Side-chain swaps in a minibinder against a zinc metalloproteinase

The binder covers a stretch of beta sheet, its exposed edge and the neighbouring helices and loops on an extracellular zinc metalloproteinase from Lactiplantibacillus. All structures and binding effects described here are computed, not measured.

Target sequence: MTYVIQTKSTYYRKVYKQAIKTWNATGKFKFVAGSSKHHQVVLTTSTNTSQRGGEVAGNTTSYSNRAGYYTSAKVKLLTKNLQRNHYSETQRCKVAEHELGHVIGLNHSTNSHSVMLSTNRYNGITKADKNAVHQRYTTKVGKGTLN

Starting binder: GIDVPILRLLERIEAANDALTDAVERLEDAGEDEAAERLSRRYWPRIARALADAQAALGRVPGWEVKRDDN

In silico complex, binder last:
């Protein structure tokens, strides 16, 4: 999938680039840099604090059609919530990895070691997460829309 | 691809959201925290409502899915 990093923050651009590098290093999915006009995924930040009393670290909204010719997503790291709850740079990378997992099409996991744990702050990408990506792209109709 | 008018509307609402975010961040960077707060409080609820309504409308179009995930 093609992405653009919209935030001008050098810190959060680094966070996103690291999370992309980590997913690409798995060999299970590839994120490729797009342009401002031609991309499927927007990676940005928000200063919104209104959700769950400031506990939401990030969110992903995904748009697709069943015919499989359109897929897009927007990821927001919630910067005031991350600062307020003292997330380290590494932990903010883990949040970005989790949100990119949603972009790939992964749902939340009940596995306490999964990057896709609904409250994930500490977990990286595990073998179980890689297997979930493999299963999704060998058994689902949307397979060709992510190339 | 297929042109869906609601999808173009969503793109415009997201562009407005990005512009508001940029304006708020510029005010905060200039130390104008109270102005940034006032701007966000005045317009953020309007953009959030419009975005939610457009997302719901797209989700009702046959063959389309909108999925929201929080961490």
């Amino acid at each position: 999938m093609t992405y653009v990093i919209q935030t001008k923050s050098t810190y959060y651009r680094k966070v996103y680039k690291q999370a992309i590098k980590t997913w690409n290093a798995t060999g299970k999915f590839k994120f490729v840099a797009g342009s401002s006009k031609h991309h499927q995924v927007v990676l940005t930040t928000s200063t919104n604090t209104s959700q769950r009393g400031g506990e939401v670290a990030g969110n992903t909204t995904s748009y697709s059609n069943r015919a499989g010719y359109y897929t897009s997503a927007k990821v927001k790291l919630l910067t005031k919530n991350l600062q307020r709850n003292h997330y380290s740079e590494t932990q903010r990378c883990k949040v970005a990895e989790h949100e990119l997992g949603h972009v790939i099409g992964l749902n939340h996991s009940t596995n306490s070691h999964s990057v896709m744990l609904s409250t994930n702050r500490y977990n990286g990408i595990t073998k179980a997460d890689k297997n979930a990506v493999h299963q999704r792209y060998t058994t689902k109709v949307g397979k060709g829309t992510l190339n | 691809g297929i042109d869906v008018p609601i999808l173009r509307l969503l793109e415009r609402i997201e562009a407005a959201n990005d512009a508001l975010t940029d304006a708020v961040e510029r005010l905060e960077d200039a130390g104008e925290d109270e102005a940034a707060e006032r701007l966000s409080r005045r317009y953020w609820p309007r953009i959030a409502r419009a975005l939610a309504d457009a997302q719901a409308a797209l989700g009702r179009v046959p063959g389309w899915e909108v999925k929201r995930d929080d961490n």

The 71-residue binder has two helices and a terminal strand that pairs with the sheet's edge. Each variant is made from, and compared with, the incumbent, the best design so far. Target residues are marked as such; all others are the binder's.

Problem. Thr21, in the first helix, only grazes target Thr45. What does Thr21 to Ser do?

Solution. The variant is predicted to bind more tightly and becomes the incumbent. Ser21 hydrogen-bonds with target Thr47 through both side chain and backbone. Losing a methyl group may let it settle closer.

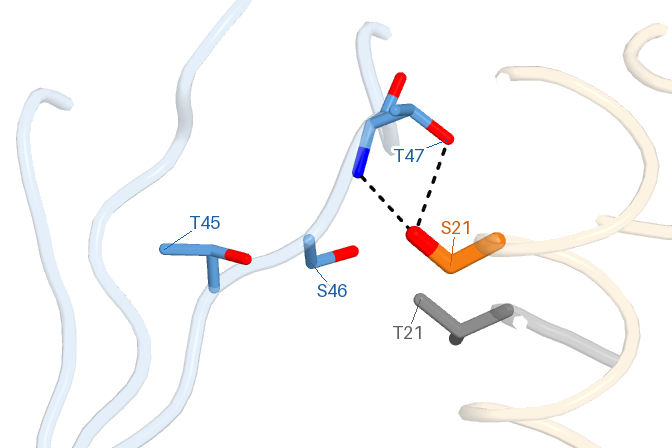
Thr21 (gray) to Ser (orange), with target Thr45, Ser46 and Thr47 (blue). These views use one predicted model apiece and draw its polar contacts as dashes; the description keeps to bonds found in a majority of the models.

Problem. Gln55, in the second helix, touches and hydrogen-bonds to target Tyr63. The strand's Trp64 rests on target Ser64, Asn65 and Tyr70. How do Gln55 to Met and Trp64 to Tyr fare together?

Solution. They are far inferior by the score, and the binder cannot be placed reliably. Methionine lacks the hydrogen-bonding amide and tyrosine offers a smaller ring, so either could be responsible.

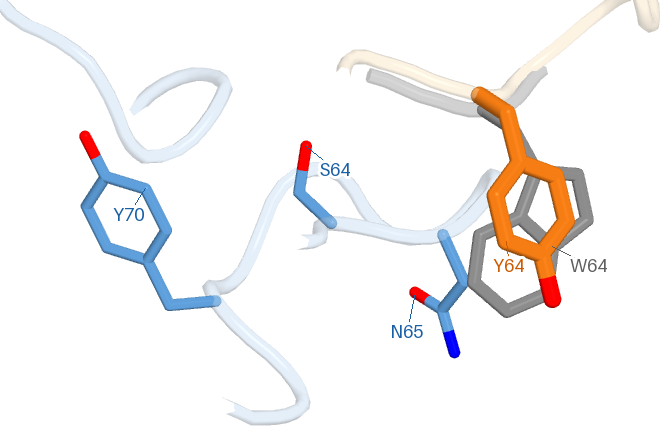
Trp64 to Tyr, with target Ser64, Asn65 and Tyr70.

Problem. Trp44, in the second helix, lies against target Asn48. What follows from Trp44 to Asn?

Solution. The swap is predicted to diminish binding greatly, leaving no dependable model of the complex. A small amide probably cannot cover this target loop as the broad indole ring does.

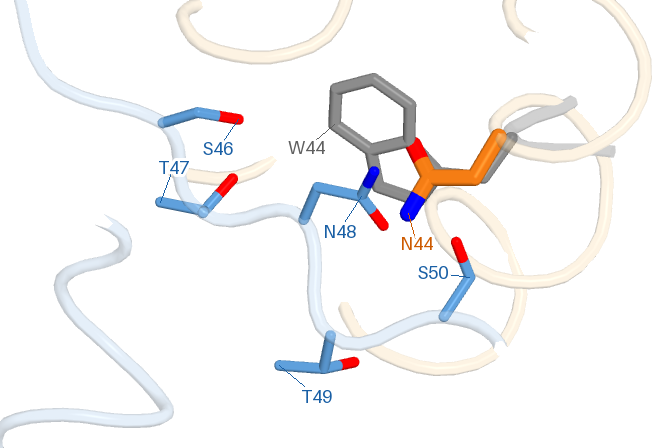
Trp44 to Asn, overlaid on the earlier pose beside target Thr47, Asn48 and Thr49.

Problem. The terminal Asn71 pairs with the backbone of target Ala57 and Gly58 and hydrogen-bonds to target His98 and Asn120. What if Asn71 to Gln accompanies Trp64 to Tyr, beside target Tyr70?

Solution. This variant is predicted to bind much more weakly, and its placement is uncertain. Trp64 to Tyr is again a suspect, but the longer glutamine may also fit poorly.

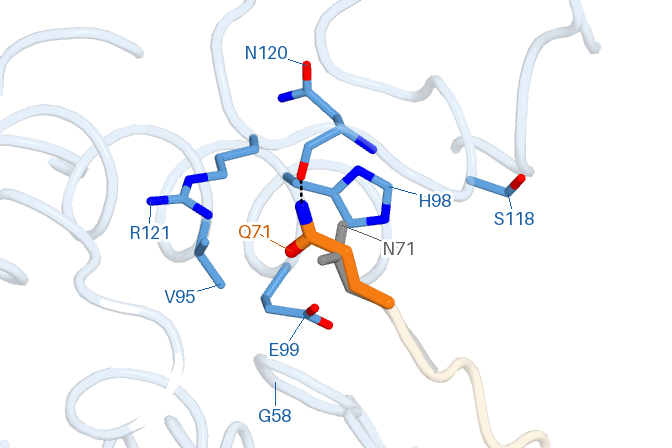
Asn71 to Gln, with target Gly58, His98, Glu99 and Asn120.

Problem. Gly63, in the loop before the strand, shares a backbone hydrogen bond with target Arg66. What about Gly63 to Gln plus Asn71 to Tyr, next to target His98?

Solution. By the score the pair is far inferior, with no trustworthy contacts to inspect. The loop may need glycine's flexibility, or the terminal site may lack room for a ring.

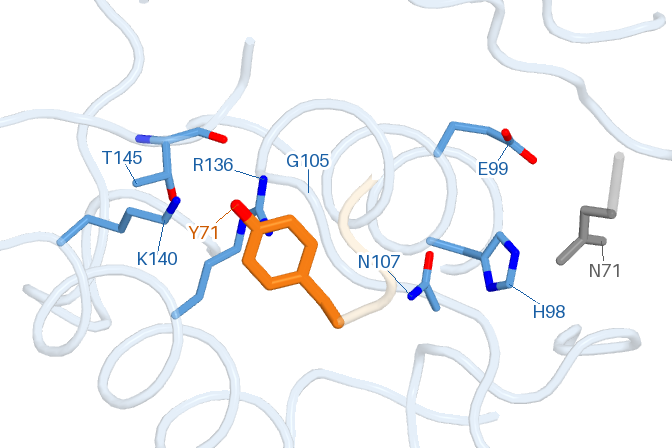
Asn71 to Tyr, overlaid on the earlier pose with target His98, Glu99 and Asn107.

Problem. Leu7, in the first helix, leans on target Tyr70. How does Leu7 to Glu fare alongside Asn71 to Asp, at target His98?

Solution. Predicted binding is sharply diminished, and no clear arrangement emerges. Putting a charge into a hydrophobic contact is plausibly costly, though this variant cannot separate the swaps.

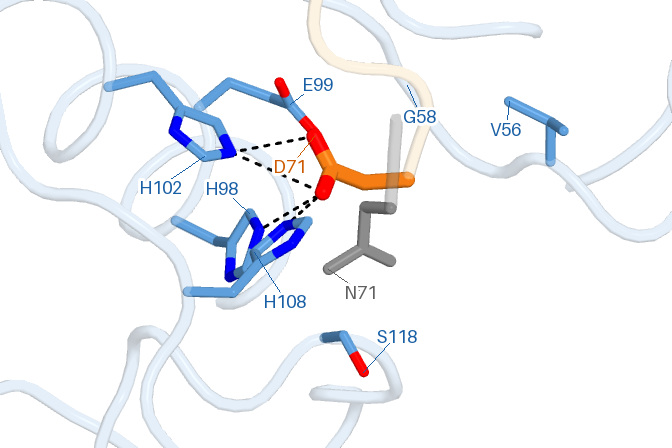
Asn71 to Asp, with target His98, Glu99, His102 and His108.

Problem. What does Trp64 to Glu do alone, where the ring covers target Ser64, Asn65 and Tyr70?

Solution. The binder is predicted to bind far more weakly and has no well-defined position. This isolates Trp64 as important, probably for a broad packing surface that a carboxylate cannot supply.

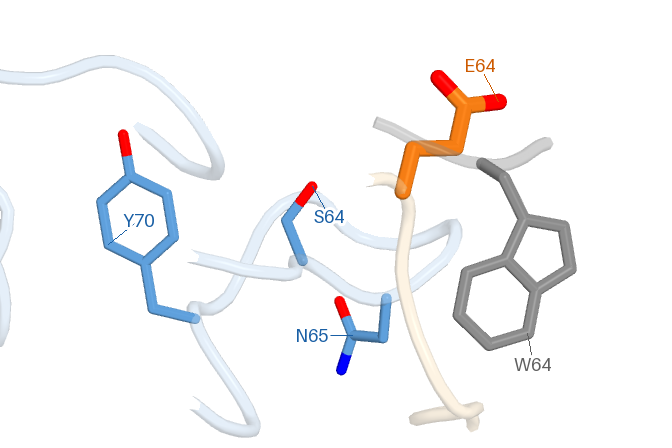
Trp64 to Glu, with target Ser64, Asn65 and Tyr70.

Problem. In the strand, Asp69 pairs with target Thr60 and touches target His102. Asp70 forms a salt bridge with target Arg52 and contacts target Val56 and His108. What comes of Asp69 to His with Asp70 to Val?

Solution. The score is about level, so the incumbent stays. His69 keeps the old contacts, while Val70 lies against target Arg52 and Val56 without the salt bridge or the bond to target His108. Asn71 trades target Asn120 for target Glu99, and Lys67 loses its bond to target Asn107. Gains and losses may cancel.

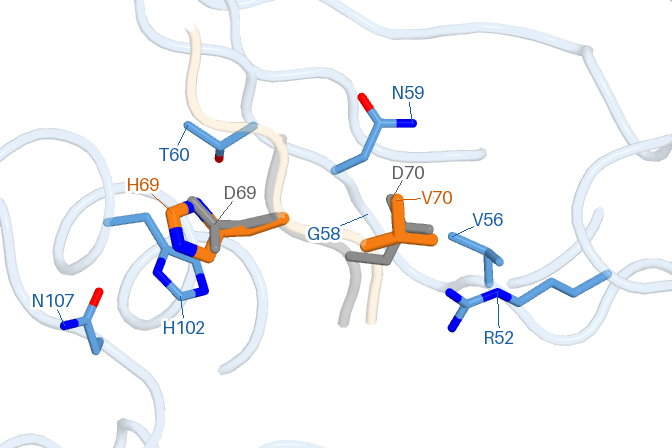
Asp69 to His and Asp70 to Val, with target Arg52, Val56, Thr60 and His102.

Problem. Asp69 to Lys reverses the charge beside target Thr60 and His102. Does that matter?

Solution. Predicted binding is essentially unchanged, and the swap is not kept. Lys69 retains both contacts while hydrogen bonds shift elsewhere, suggesting that charge matters little here.

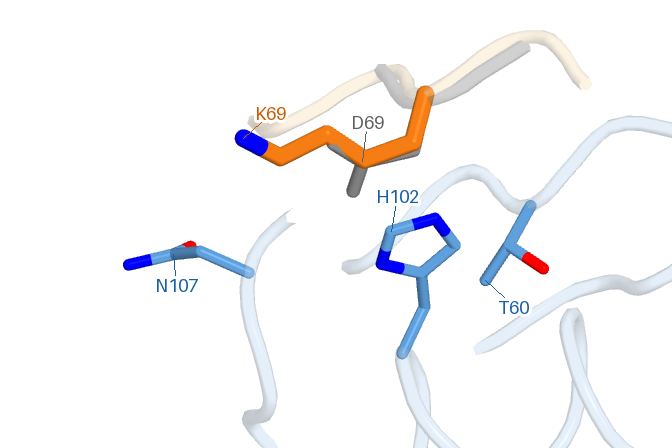
Asp69 to Lys, with target Thr60, His102 and Asn107.

Problem. What about Asp69 to Tyr, at the same contact with target Thr60 and His102?

Solution. Superior by the score, this variant becomes the incumbent. Tyr69 keeps both contacts, adds a backbone bond to target Asn59 and replaces Lys67 in bonding to target Asn107. Asn71 again trades target Asn120 for target Glu99. A ring tipped with a hydroxyl may combine packing and reach better than histidine or lysine.

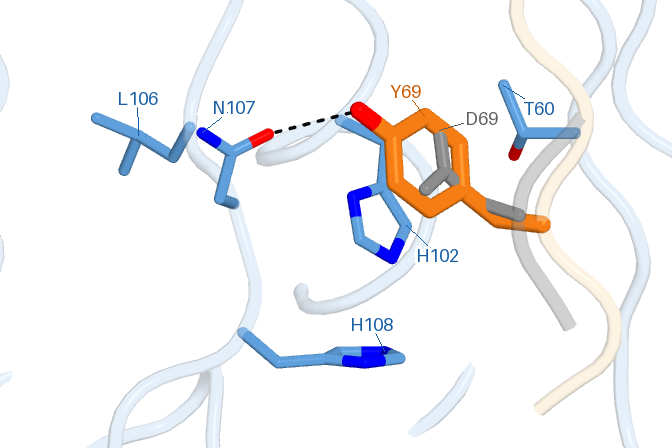
Asp69 to Tyr, with target Thr60, His102 and Asn107.

Problem. Trp64 to Gln puts a neutral amide where the indole meets target Ser64, Asn65 and Tyr70. What happens?

Solution. Much weaker binding is predicted, with no reliable geometry. Since glutamine and glutamate both fare badly, loss of the ring is a likelier cause than charge.

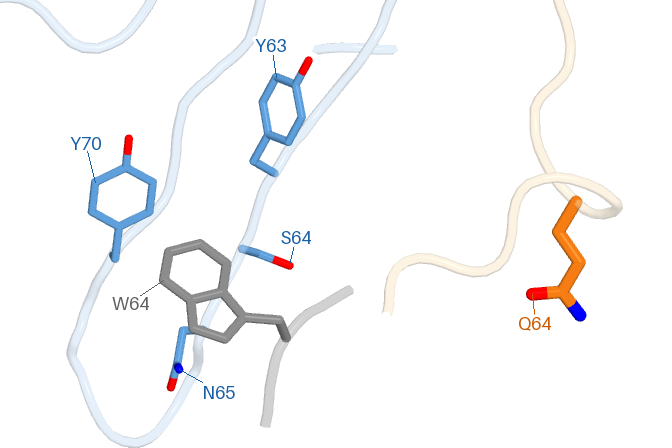
Trp64 to Gln, overlaid on the earlier pose beside target Ser64, Asn65 and Tyr70.

Problem. Glu14, in the first helix, forms salt bridges with target Lys74 and Lys76. How does Glu14 to Trp compare?

Solution. It is far inferior by the score, and the complex is poorly defined. The paired lysines probably favor a negative partner, and the added bulk may also interfere.

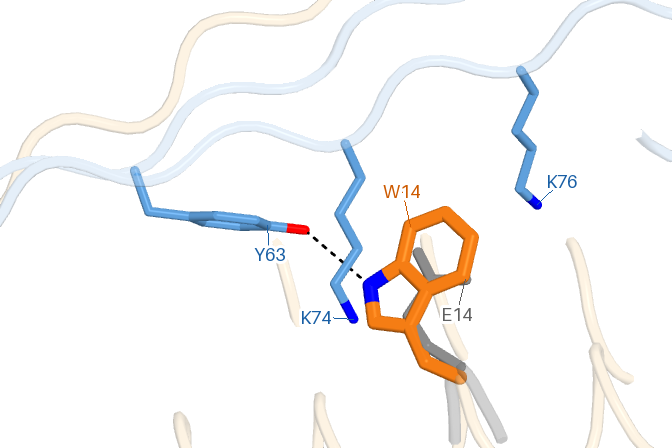
Glu14 to Trp, with target Tyr63, Lys74 and Lys76.

Problem. Asn71 now hydrogen-bonds to target His98, Glu99, His102 and His108. What does Asn71 to Asp do alone?

Solution. The score hardly moves, and Asn71 stays. Aspartate keeps the backbone pairing and histidine bonds, perhaps offsetting its like charge near target Glu99. This points to Leu7 to Glu as the costly swap in the earlier pair, although the incumbent has since changed.

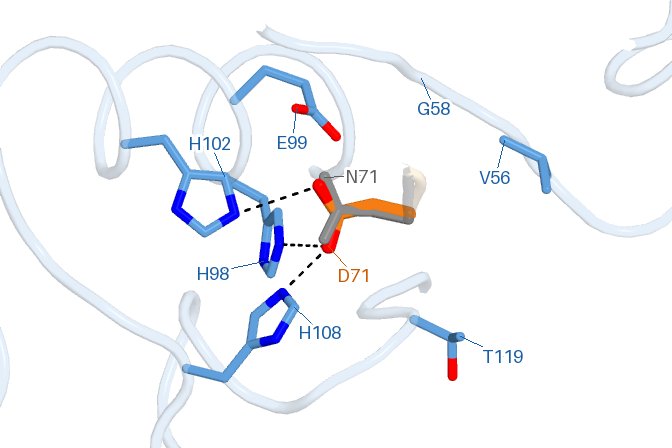
Asn71 to Asp, with target Gly58, His98, Glu99, His102 and His108.

Problem. Glu28, in the first helix, forms a salt bridge with target Lys80, while Ala48, in the second, has no lasting target contact. What do Glu28 to Trp and Ala48 to Asp do?

Solution. Together they are predicted to boost binding, and both are carried forward. Trp28 lies on target Lys80 and Gln83. Asp48 hydrogen-bonds to target Asn48 and Ser50 and touches target Gln51. Elsewhere, Glu37 gains a salt bridge with target Arg84, and Gln55 a bond to target Thr61. The wider interface probably helps, but neither swap can be credited alone.

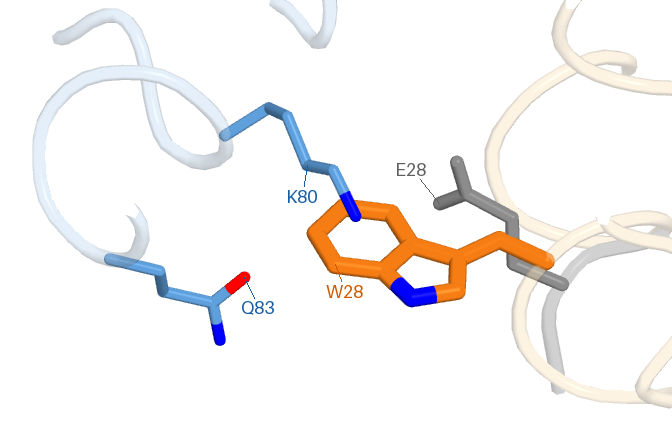
Glu28 to Trp, with target Lys80 and Gln83.

Problem. In the first helix, Asp18 forms a salt bridge with target Lys74, and Val24 touches target Thr47. What results from Asp18 to Trp with Val24 to Ser?

Solution. The variant is predicted to bind more weakly and is set aside. Trp18 reaches target Gln6 and Thr7, and Ser24 hydrogen-bonds to target Thr47. These gains apparently do not repay losing the salt bridge, a Ser21 backbone bond, and the packing of Ile2 and Leu7 against target Tyr70.

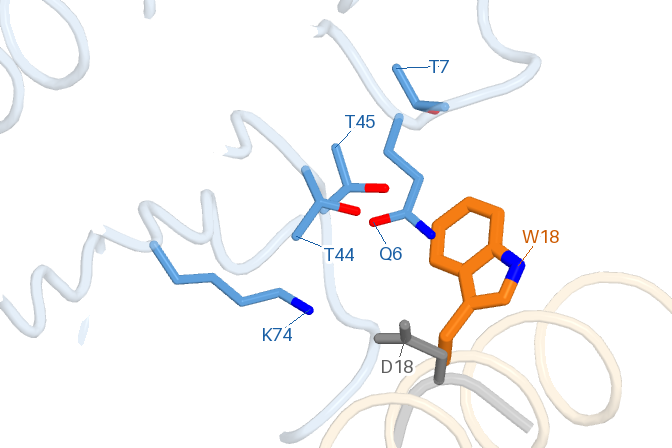
Asp18 to Trp, with target Gln6, Thr7 and Lys74.

Problem. Tyr69 contacts target Thr60, His102 and Asn107. What does Tyr69 to Asp, restoring the starting residue, do now?

Solution. It is predicted to diminish binding greatly, leaving the binder's position unresolved. This supports a role for the ring and hydroxyl, but the contacts do not explain so large a drop, since earlier incumbents carry Asp69.

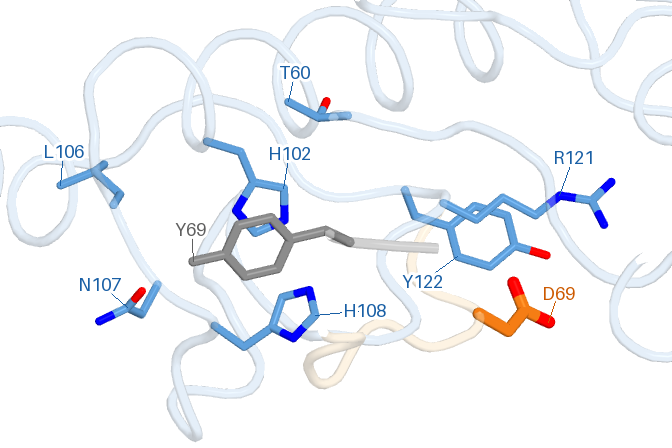
Tyr69 to Asp, overlaid on the earlier pose beside target Thr60, His102 and Asn107.

The best design combines Thr21 to Ser, Glu28 to Trp, Ala48 to Asp and Asp69 to Tyr, and is far superior to the start by the score.

Its sequence: GIDVPILRLLERIEAANDALSDAVERLWDAGEDEAAERLSRRYWPRIDRALADAQAALGRVPGWEVKRYDN

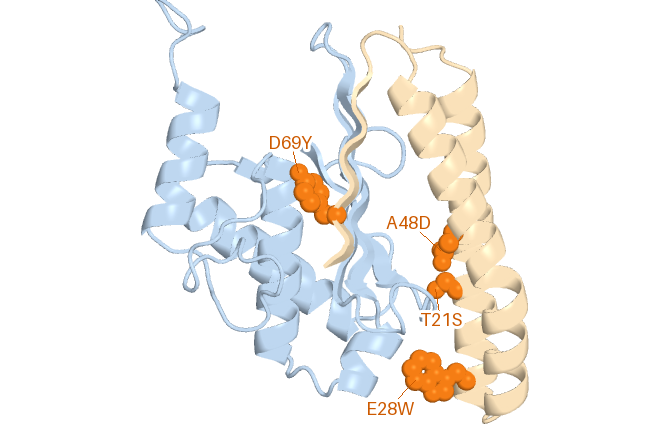
The whole complex, with the target pale blue, the binder pale orange and the changed side chains as orange spheres.

The predictions favor a binder whose strand pairs with the target's sheet edge, supported by large aromatic side chains: Trp64 against target Tyr70, Tyr69 at target His102 and Asn107, and the helical Trp44 on target Asn48. They favor small polar residues at position 21, where serine bonds to target Thr47, and position 71, where asparagine or aspartate fits among the target's histidines. Acidic residues suit the target's lysines at position 14 and probably 18, while Trp28 and Asp48 are favored as a pair.

The predictions argue against replacing Trp44 or Trp64 with smaller polar residues, returning position 69 to aspartate, or trading Glu14 for tryptophan. On the less direct evidence of paired swaps, they also favor keeping Leu7 hydrophobic and leaving Gln55 and Gly63 in place.